# A minibinder against the GRB7 PH domain

The target is the pleckstrin homology (PH) domain of human growth factor receptor-bound protein 7, a signaling adaptor. The site combines an exposed β-strand edge with a leucine and tyrosine patch, bordered by arginines and lysines.

Target sequence: FPEIQGFLQLRGSGRKLWKRFFCFLRRSGLYYSTKGTSKDPRHLQYVADVNESNVYVVTQGRKLYGMPTDFGFCVKPNKLRNGHKGLRIFCSEDEQSRTCWLAAFRLFKY

The 69-residue binder begins with its second strand paired along that edge and its first helix against the patch.

Starting sequence: MTEKEYEYDVKDFKNEQEYIEEAADDLIISIPDDDGSGMYVLDITPEKLSKNDKKVKYRVTETLRRLEQ

Computed backbone of the complex, before any changes:
């Protein structure tokens, strides 16, 4: 079961704020490093569950979210709960990278 | 396909892009996972219905479609 890792740009909690992070996909979920490419647990942030989320292509990301590239995807939680729940929006530097992330995410889900 | 209408107070946002992002972030679609046979696109189409000095109204349409190769 391959580990997928690489840089992605993530939409931050503030509108129009995009930041580039080194990300890793594991069976436990998607994580990013807050410090370069460090995999030190103190630098990791949990982003999304594999089992409780769907992953979709986003083609209008520039118009909808101010996305810096054309190669977007999103992680949508399957369950809506009380309170505000943000859609997690990402983009890669090219189409091939996006395809690999989406395929890995879907593969780990099953 | 799912759609919903949203109404926002102009004073709560800095610009029109913020209304669009807010409407697009409040996803309402509840769709089962695909069968794993392909990639799907989540299409989000906000449509401005009206705007005045105090309020702006949008209709947001969400669809799931297969990504064509």
């Amino acid at each position: 079961f391959p580990e997928i890792q690489g840089f992605l740009q993530l939409r931050g909690s503030g509108r129009k704020l995009w930041k580039r992070f080194f990300c890793f996909l594991r069976r436990s979920g998607l994580y990013y490093s807050t410090k370069g490419t460090s995999k030190d647990p103190r630098h990791l942030q949990y982003v999304a569950d594999v089992n409780e989320s769907n992953v979709y292509v986003v083609t209008q990301g520039r118009k909808l979210y101010g996305m810096p590239t054309d190669f977007g995807f999103c992680v949508k939680p399957n369950k809506l709960r009380n309170g505000h729940k943000g859609l997690r929006i990402f983009c890669s530097e090219d189409e091939q990278s996006r395809t690999c992330w989406l395929a890995a995410f879907r593969l780990f889900k099953y | 396909m799912t759609e919903k209408e949203y109404e926002y107070d102009v004073k709560d946002f800095k610009n029109e892009q913020e209304y669009i992002e807010e409407a697009a972030d409040d996803l309402i679609i509840s769709i089962p996972d695909d069968d794993g046979s392909g990639m799907y696109v989540l299409d989000i189409t906000p449509e401005k219905l009206s705007k005045n000095d105090k309020k702006v109204k949008y209709r947001v349409t969400e669809t799931l479609r297969r990504l064509e190769q």

All structures and binding changes described here are computed, and none has been checked by experiment. Each step makes two substitutions in the running best, initially the starting design.

## The first helix and the neighboring strands

Step 1 combines Gly38→Glu with Asp43→Thr, and computed binding goes down. Gly38, in the loop before the second strand, hydrogen-bonds through its backbone to target Arg106, while Asp43 on the strand only grazes target Thr59. The loop may need glycine's flexibility, but the variant cannot be placed reliably enough to tell.

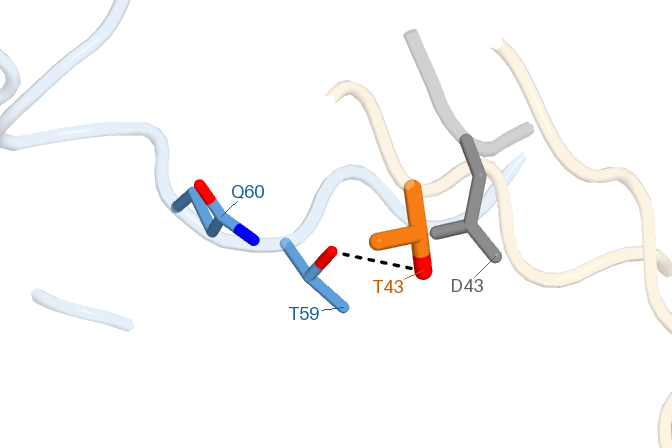
Asp43→Thr near target Thr59 and Gln60, with the old side chain gray, the new one orange and target residues blue. Dashes in these pictures mark polar contacts in a single prediction; the text follows the consensus of the predictions, so the two can differ.

With Leu27→Glu and Ile44→Leu in step 2, computed binding drops sharply. Helical Leu27 has no lasting target contact, and Ile44 on the second strand merely brushes target Gln60, Leu64 and Tyr65. Such sparse contacts do not explain the loss, and the variant's position is uncertain.

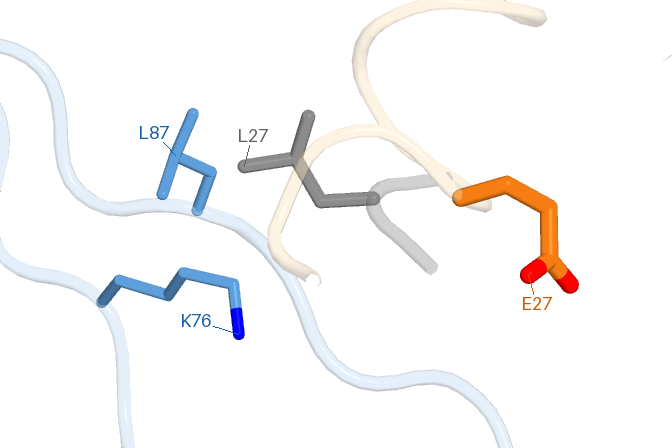
Leu27→Glu, overlaid on the earlier pose, with target Lys76 and Leu87.

Step 3 tries Asp25→Leu and Met39→Ser, which lower computed binding. Asp25 reaches from the helix to form a salt bridge with target Arg11, and Met39 on the strand rests against target Leu102. No dependable arrangement emerges, but leucine cannot supply the charge and serine offers much less nonpolar surface, so either could be responsible.

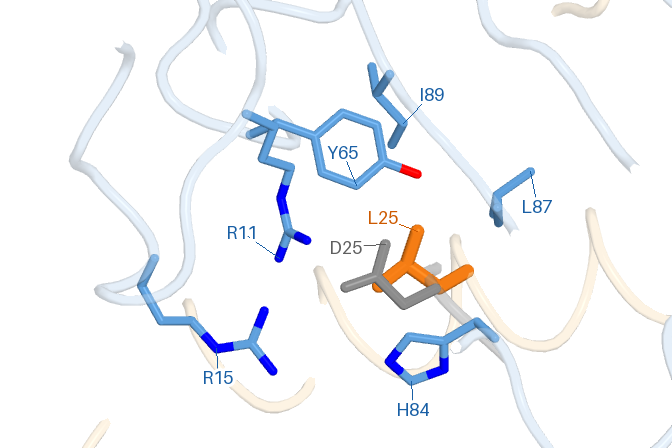
Asp25→Leu among target residues including Arg11, Arg15, Tyr65 and Leu87.

Phe13→Ile and Asp25→Thr follow in step 4, and computed binding again goes down. Loop residue Phe13 has no regular partner on the target, and the new complex is poorly defined. Threonine is polar but, like leucine, removes the charge facing target Arg11, a plausible common cause for the two losses.

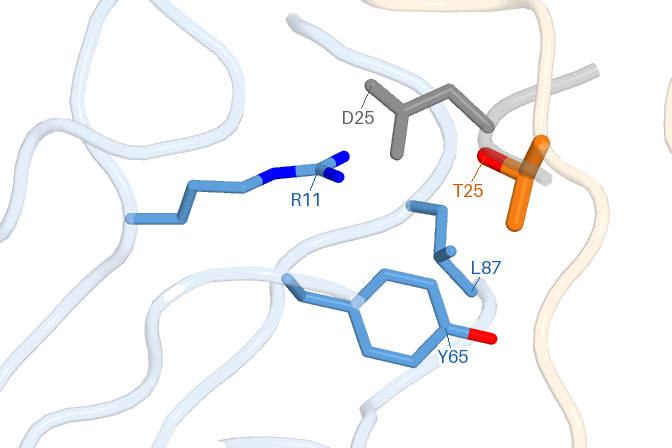
Asp25→Thr beside target Arg11, Tyr65 and Leu87.

In step 5, Asn15→Leu and Gln17→Glu send computed binding far down. Asn15 lies in a loop without steady target contacts, whereas helical Gln17 hydrogen-bonds to the backbone of target Lys63 and Leu64. Glutamate has a similar shape but cannot donate to backbone carbonyls. That may matter, although there is no trustworthy pose to confirm it.

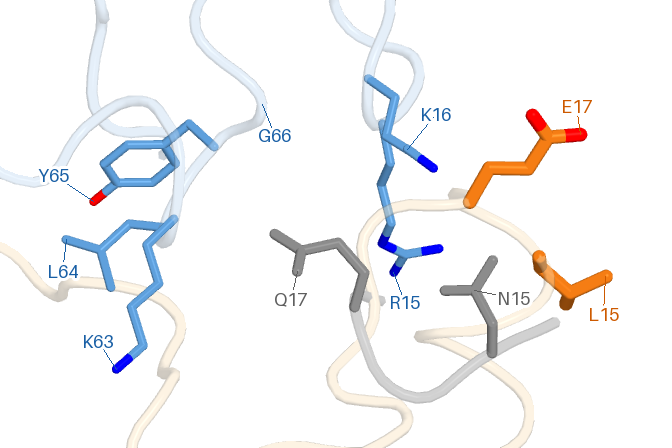
Gln17→Glu and Asn15→Leu, superimposed on the earlier pose, with target residues including Lys16, Lys63 and Leu64.

Step 6 brings Ile44→Lys and Leu67→Ile, and computed binding falls. Ile44 skirts target Leu64 and Tyr65, and Leu67 in the binder's tail just reaches target Val57. A charge beside the nonpolar patch could be costly, but where the lysine ends up is unresolved.

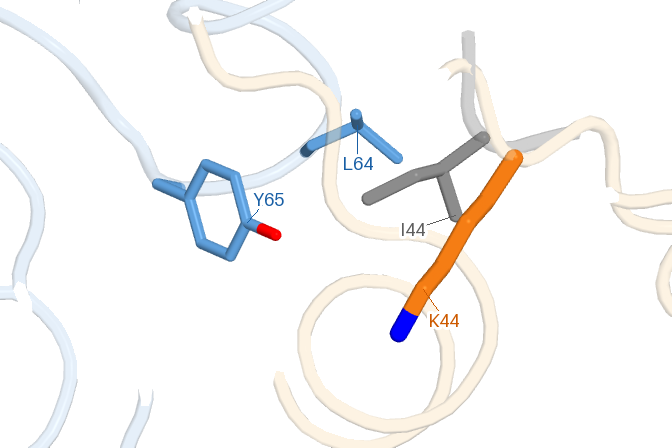
Ile44→Lys, laid onto the earlier pose, near target Leu64 and Tyr65.

Glu21→Asp and Leu42→Ser, in step 7, produce a large fall in computed binding. Helical Glu21 pairs with target Arg11 and lies against target Lys16 and Tyr65. Leu42 covers target Tyr56 while its backbone bonds to that of target Val57. The variant has no settled placement; plausibly aspartate lacks the reach, and serine gives up both packing and strand preference.

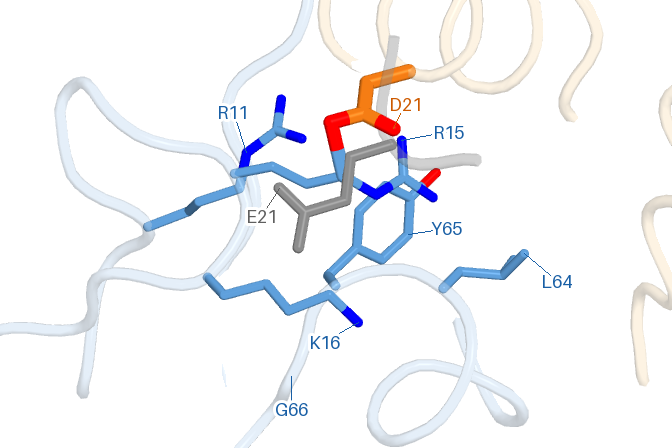
Glu21→Asp with target neighbors including Arg11, Arg15, Lys16 and Tyr65.

Step 8 introduces Ala24→Thr and Leu64→Tyr, taking computed binding down. Ala24 on the helix sits against target Tyr65, and the binder's own Leu64, on its third strand, meets target Tyr56. Both replacements add bulk and a hydroxyl at a packing contact, and the uncertain model cannot separate their effects.

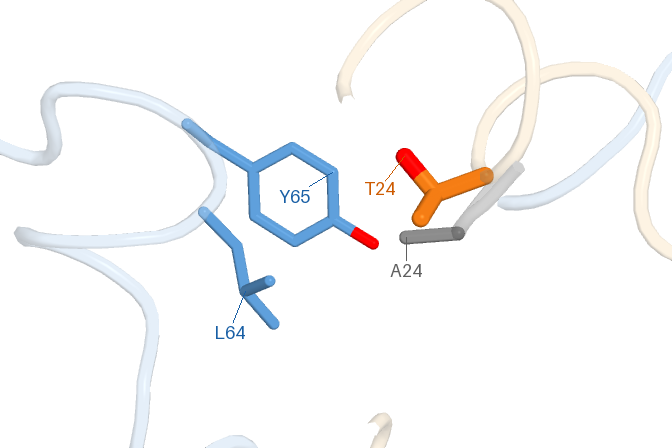
Ala24→Thr facing target Leu64 and Tyr65.

After Leu27→Gln and Asp33→Gln in step 9, computed binding is essentially unchanged. Gln27 makes glancing contact with target Lys76, His84 and Leu87. In the loop, Asp33's hydrogen bond to target Asn54 gives way to light contacts. Elsewhere, binder Ala24 gains packing with target Leu64 and binder Ile44 a backbone hydrogen bond to target Gln60, while binder Gln17 loses its bond to target Leu64. The exchanges seem to cancel, and the pair is not kept.

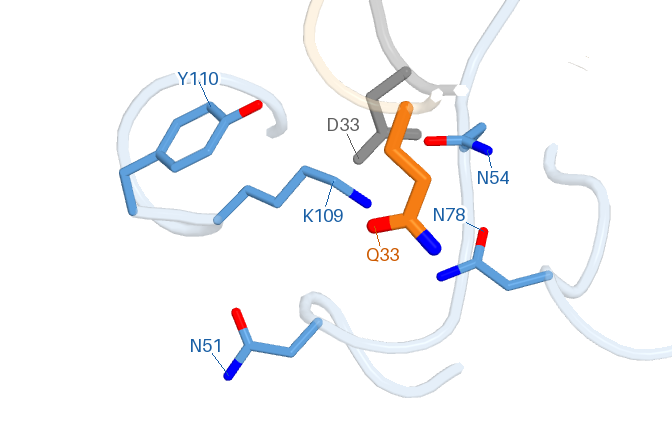
Asp33→Gln near target residues including Asn54, Asn78 and Lys109.

Step 10 pairs Phe13→Asp with Glu22→Trp, and computed binding declines. Neither the loop phenylalanine nor the helical glutamate consistently engages the target in the starting design, and the variant docks ambiguously, so contacts offer no explanation.

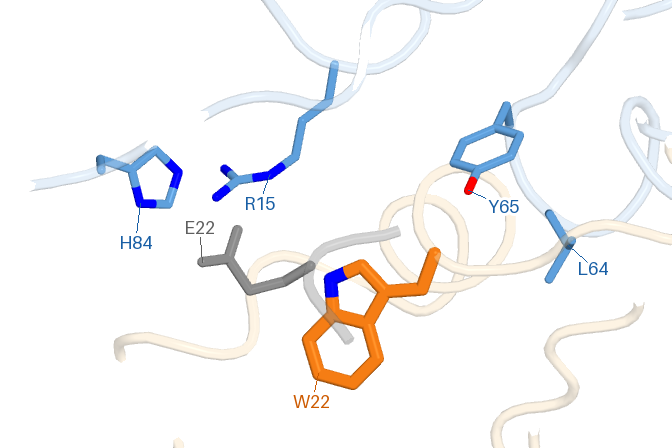
Glu22→Trp, overlaid on the earlier pose, with target Arg15, Leu64, Tyr65 and His84.

## The paired strand and the helix's polar face

Step 11 makes Met39→Gln and Leu42→Ile, both on the second strand, and computed binding goes up substantially. Gln39 keeps methionine's packing against target Leu102 and adds hydrogen bonds to that residue's backbone and to target Arg106. Ile42 shifts its packing from target Tyr56 to Val58, and extends the backbone pairing from target Val57 to include Thr59.

Glutamine's long stem and polar tip appear to suit this mixed surface, while β-branched isoleucine may steady the strand, though neither is tested alone. Binder Gly38 loses its bond to target Arg106. On the helix, Glu21 now leans on target Arg15, and Asp25 gains a hydrogen bond to target Tyr65 and packing with target Leu87. This becomes the running best.

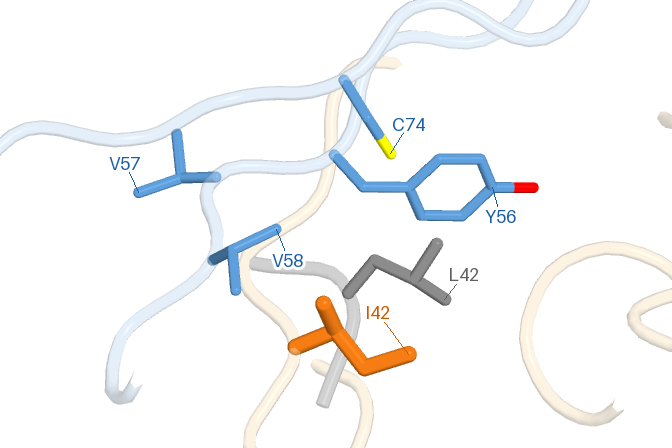
Leu42→Ile beside target Tyr56, Val57, Val58 and Cys74.

Gln17→Asp and Val41→Thr reduce computed binding in step 12. Asp17 loses glutamine's bonds to the backbone of target Lys63 and Leu64, whereas Thr41 preserves valine's contact with target Val57. Binder Glu21 gains a salt bridge to target Arg11, but binder Glu22 and Asp43 lose their links to target Arg15 and Thr59, respectively. Together with step 5, this suggests that position 17 benefits from a hydrogen-bond donor.

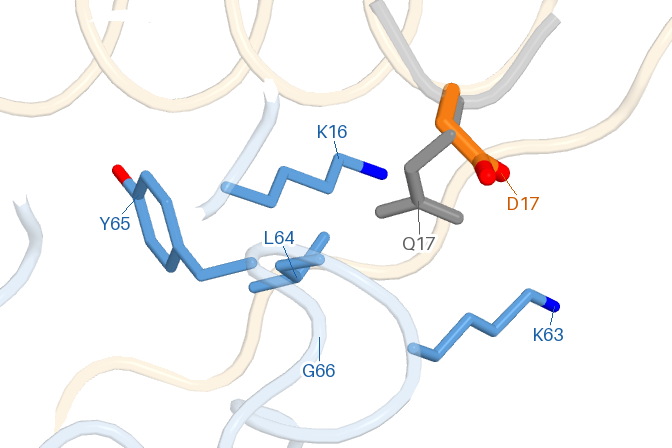
Gln17→Asp with target residues including Lys16, Lys63 and Leu64.

Step 13 tests Glu21→Leu with Asp25→Glu, and computed binding goes down steeply. In the running best, Glu21 forms a salt bridge with target Arg15, while Asp25 bridges to target Arg11 and Arg15 and hydrogen-bonds to target Tyr65. Leucine removes one charge and the longer glutamate may misplace the other, though the new contacts cannot be read with confidence.

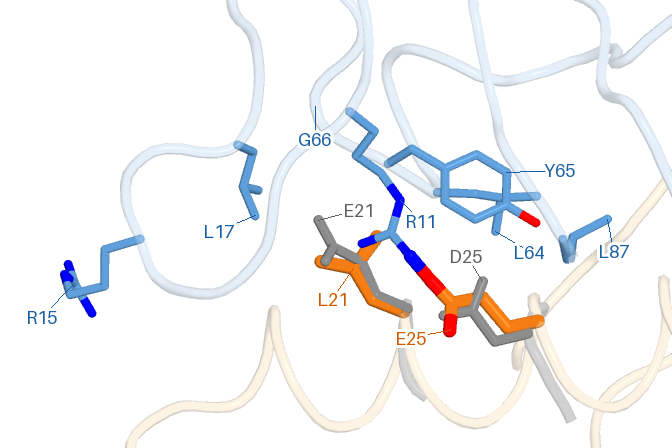
Asp25→Glu and Glu21→Leu opposite target residues including Arg11, Arg15 and Tyr65.

With Gly36→Glu and Ile42→His in step 14, computed binding falls a long way. Glu36 loses the loop's backbone hydrogen bond to target Lys109. His42 rests on target Tyr56 but lacks isoleucine's backbone bonds to target Val57 and Thr59, and binder Gln39 loses its bond to target Leu102. New contacts from binder Ser37 and Val41 apparently cannot make up for the disrupted strand pairing.

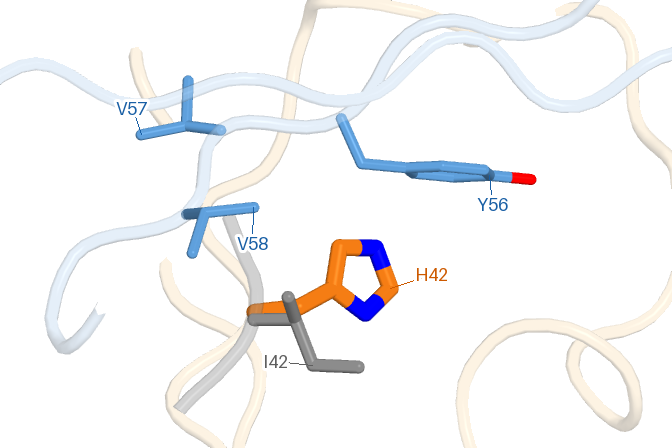
Ile42→His alongside target Tyr56, Val57 and Val58.

## Helix packing, the loop and the tail

Step 15 combines Ala24→Thr with Gln69→Asn, and computed binding goes up. Thr24 packs against target Leu64 and Tyr65 as alanine does, and terminal Asn69 stays against target Arg106. Binder Gln39 gains packing with that arginine, while binder Val41 loosens from target Val57. These modest shifts do not clearly explain the gain, though threonine may fill the patch more snugly. The result casts suspicion on Leu64→Tyr in step 8, with the caveat that the background differs. Both substitutions enter the running best.

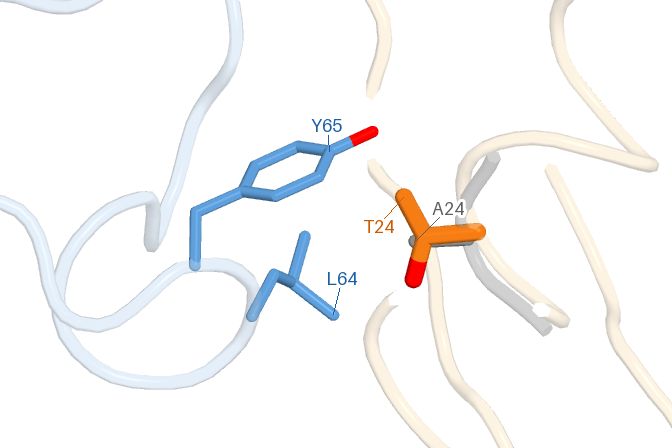
Ala24→Thr next to target Leu64 and Tyr65.

In step 16, Ile29→Leu and Val41→Thr drive computed binding sharply down. Helical Ile29 lies against target Leu80 and His84, whereas leucine meets target Lys76 and Leu87 instead. Thr41 packs against target Val57, which valine now only brushes, yet the backbone bonds from binder Gly38 to target Val55 and from binder Ile42 to target Thr59 disappear. Fraying at both ends of the pairing is a likely cause, and either substitution could trigger it.

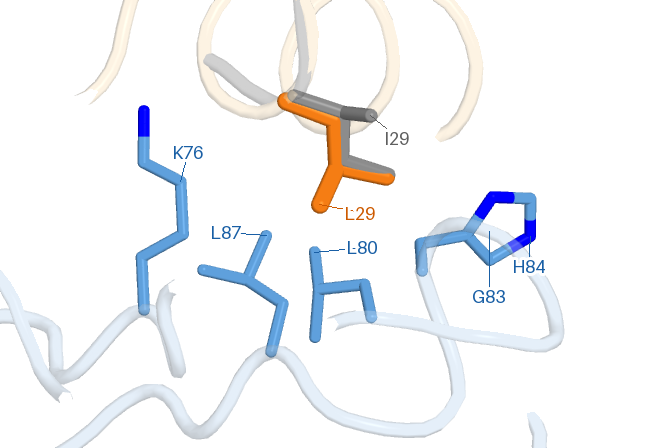
Ile29→Leu among target residues including Lys76, Leu80, His84 and Leu87.

Gly36→Val and Asn69→Asp, in step 17, bring a large decrease in computed binding. Val36 adds only faint contact with target Asn54 and Lys109, where glycine now has no steady partner, and Asp69 leaves target Arg106 despite its complementary charge. Binder Gln39 also stops packing against that arginine, and binder Asp34 and Gly38 lose hydrogen bonds to target Asn54 and Val55, respectively. As in step 14, replacing Gly36 may distort the loop.

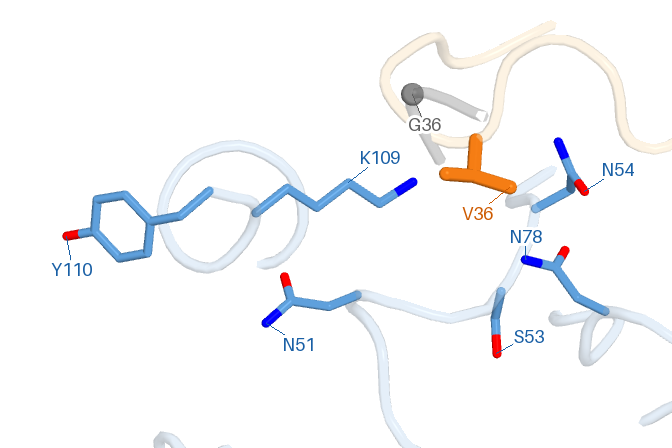
Gly36→Val near target residues including Asn51, Asn54 and Lys109.

## The interface as a whole

The best design overall comes from step 15 and carries Ala24→Thr, Met39→Gln, Leu42→Ile and Gln69→Asn. Its computed binding is far above that of the start, and its interface is predicted with confidence.

Final sequence: MTEKEYEYDVKDFKNEQEYIEEATDDLIISIPDDDGSGQYVIDITPEKLSKNDKKVKYRVTETLRRLEN

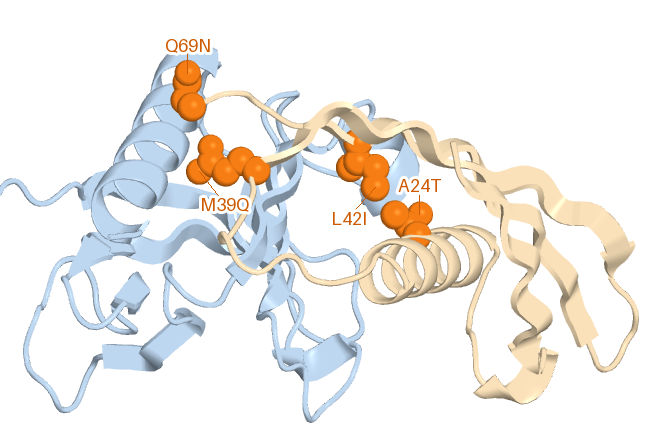
The final complex, with the target pale blue, the binder pale orange and side chains that differ from the start as orange spheres.

Because substitutions come in pairs, preferences at single positions remain inferences. The predictions favor a binder whose residues 38, 40 and 42 pair through the backbone with target Val55, Val57 and Thr59. A nonpolar, β-branched side chain suits position 42, and a long amide at 39 reaches target Leu102 and Arg106. Binder Ile28, Ile31, Tyr40 and Leu64 supply hydrophobic packing around target Tyr56.

Along the binder's helix, the models favor a hydrogen-bond donor at 17, glutamate at 21 and aspartate at 25, with the acids near target Arg11 and Arg15. Binder Ile20 and a compact threonine at 24 cover the patch formed by target Leu64 and Tyr65, while isoleucine at 29 meets target Leu80 and His84.

The predictions argue against removing those helix acids, putting an acid at 17, replacing the loop glycines at 36 and 38, or placing polar side chains at 41 and 42. Even conservative substitutions deserve caution when the modeled strand pairing gets shorter.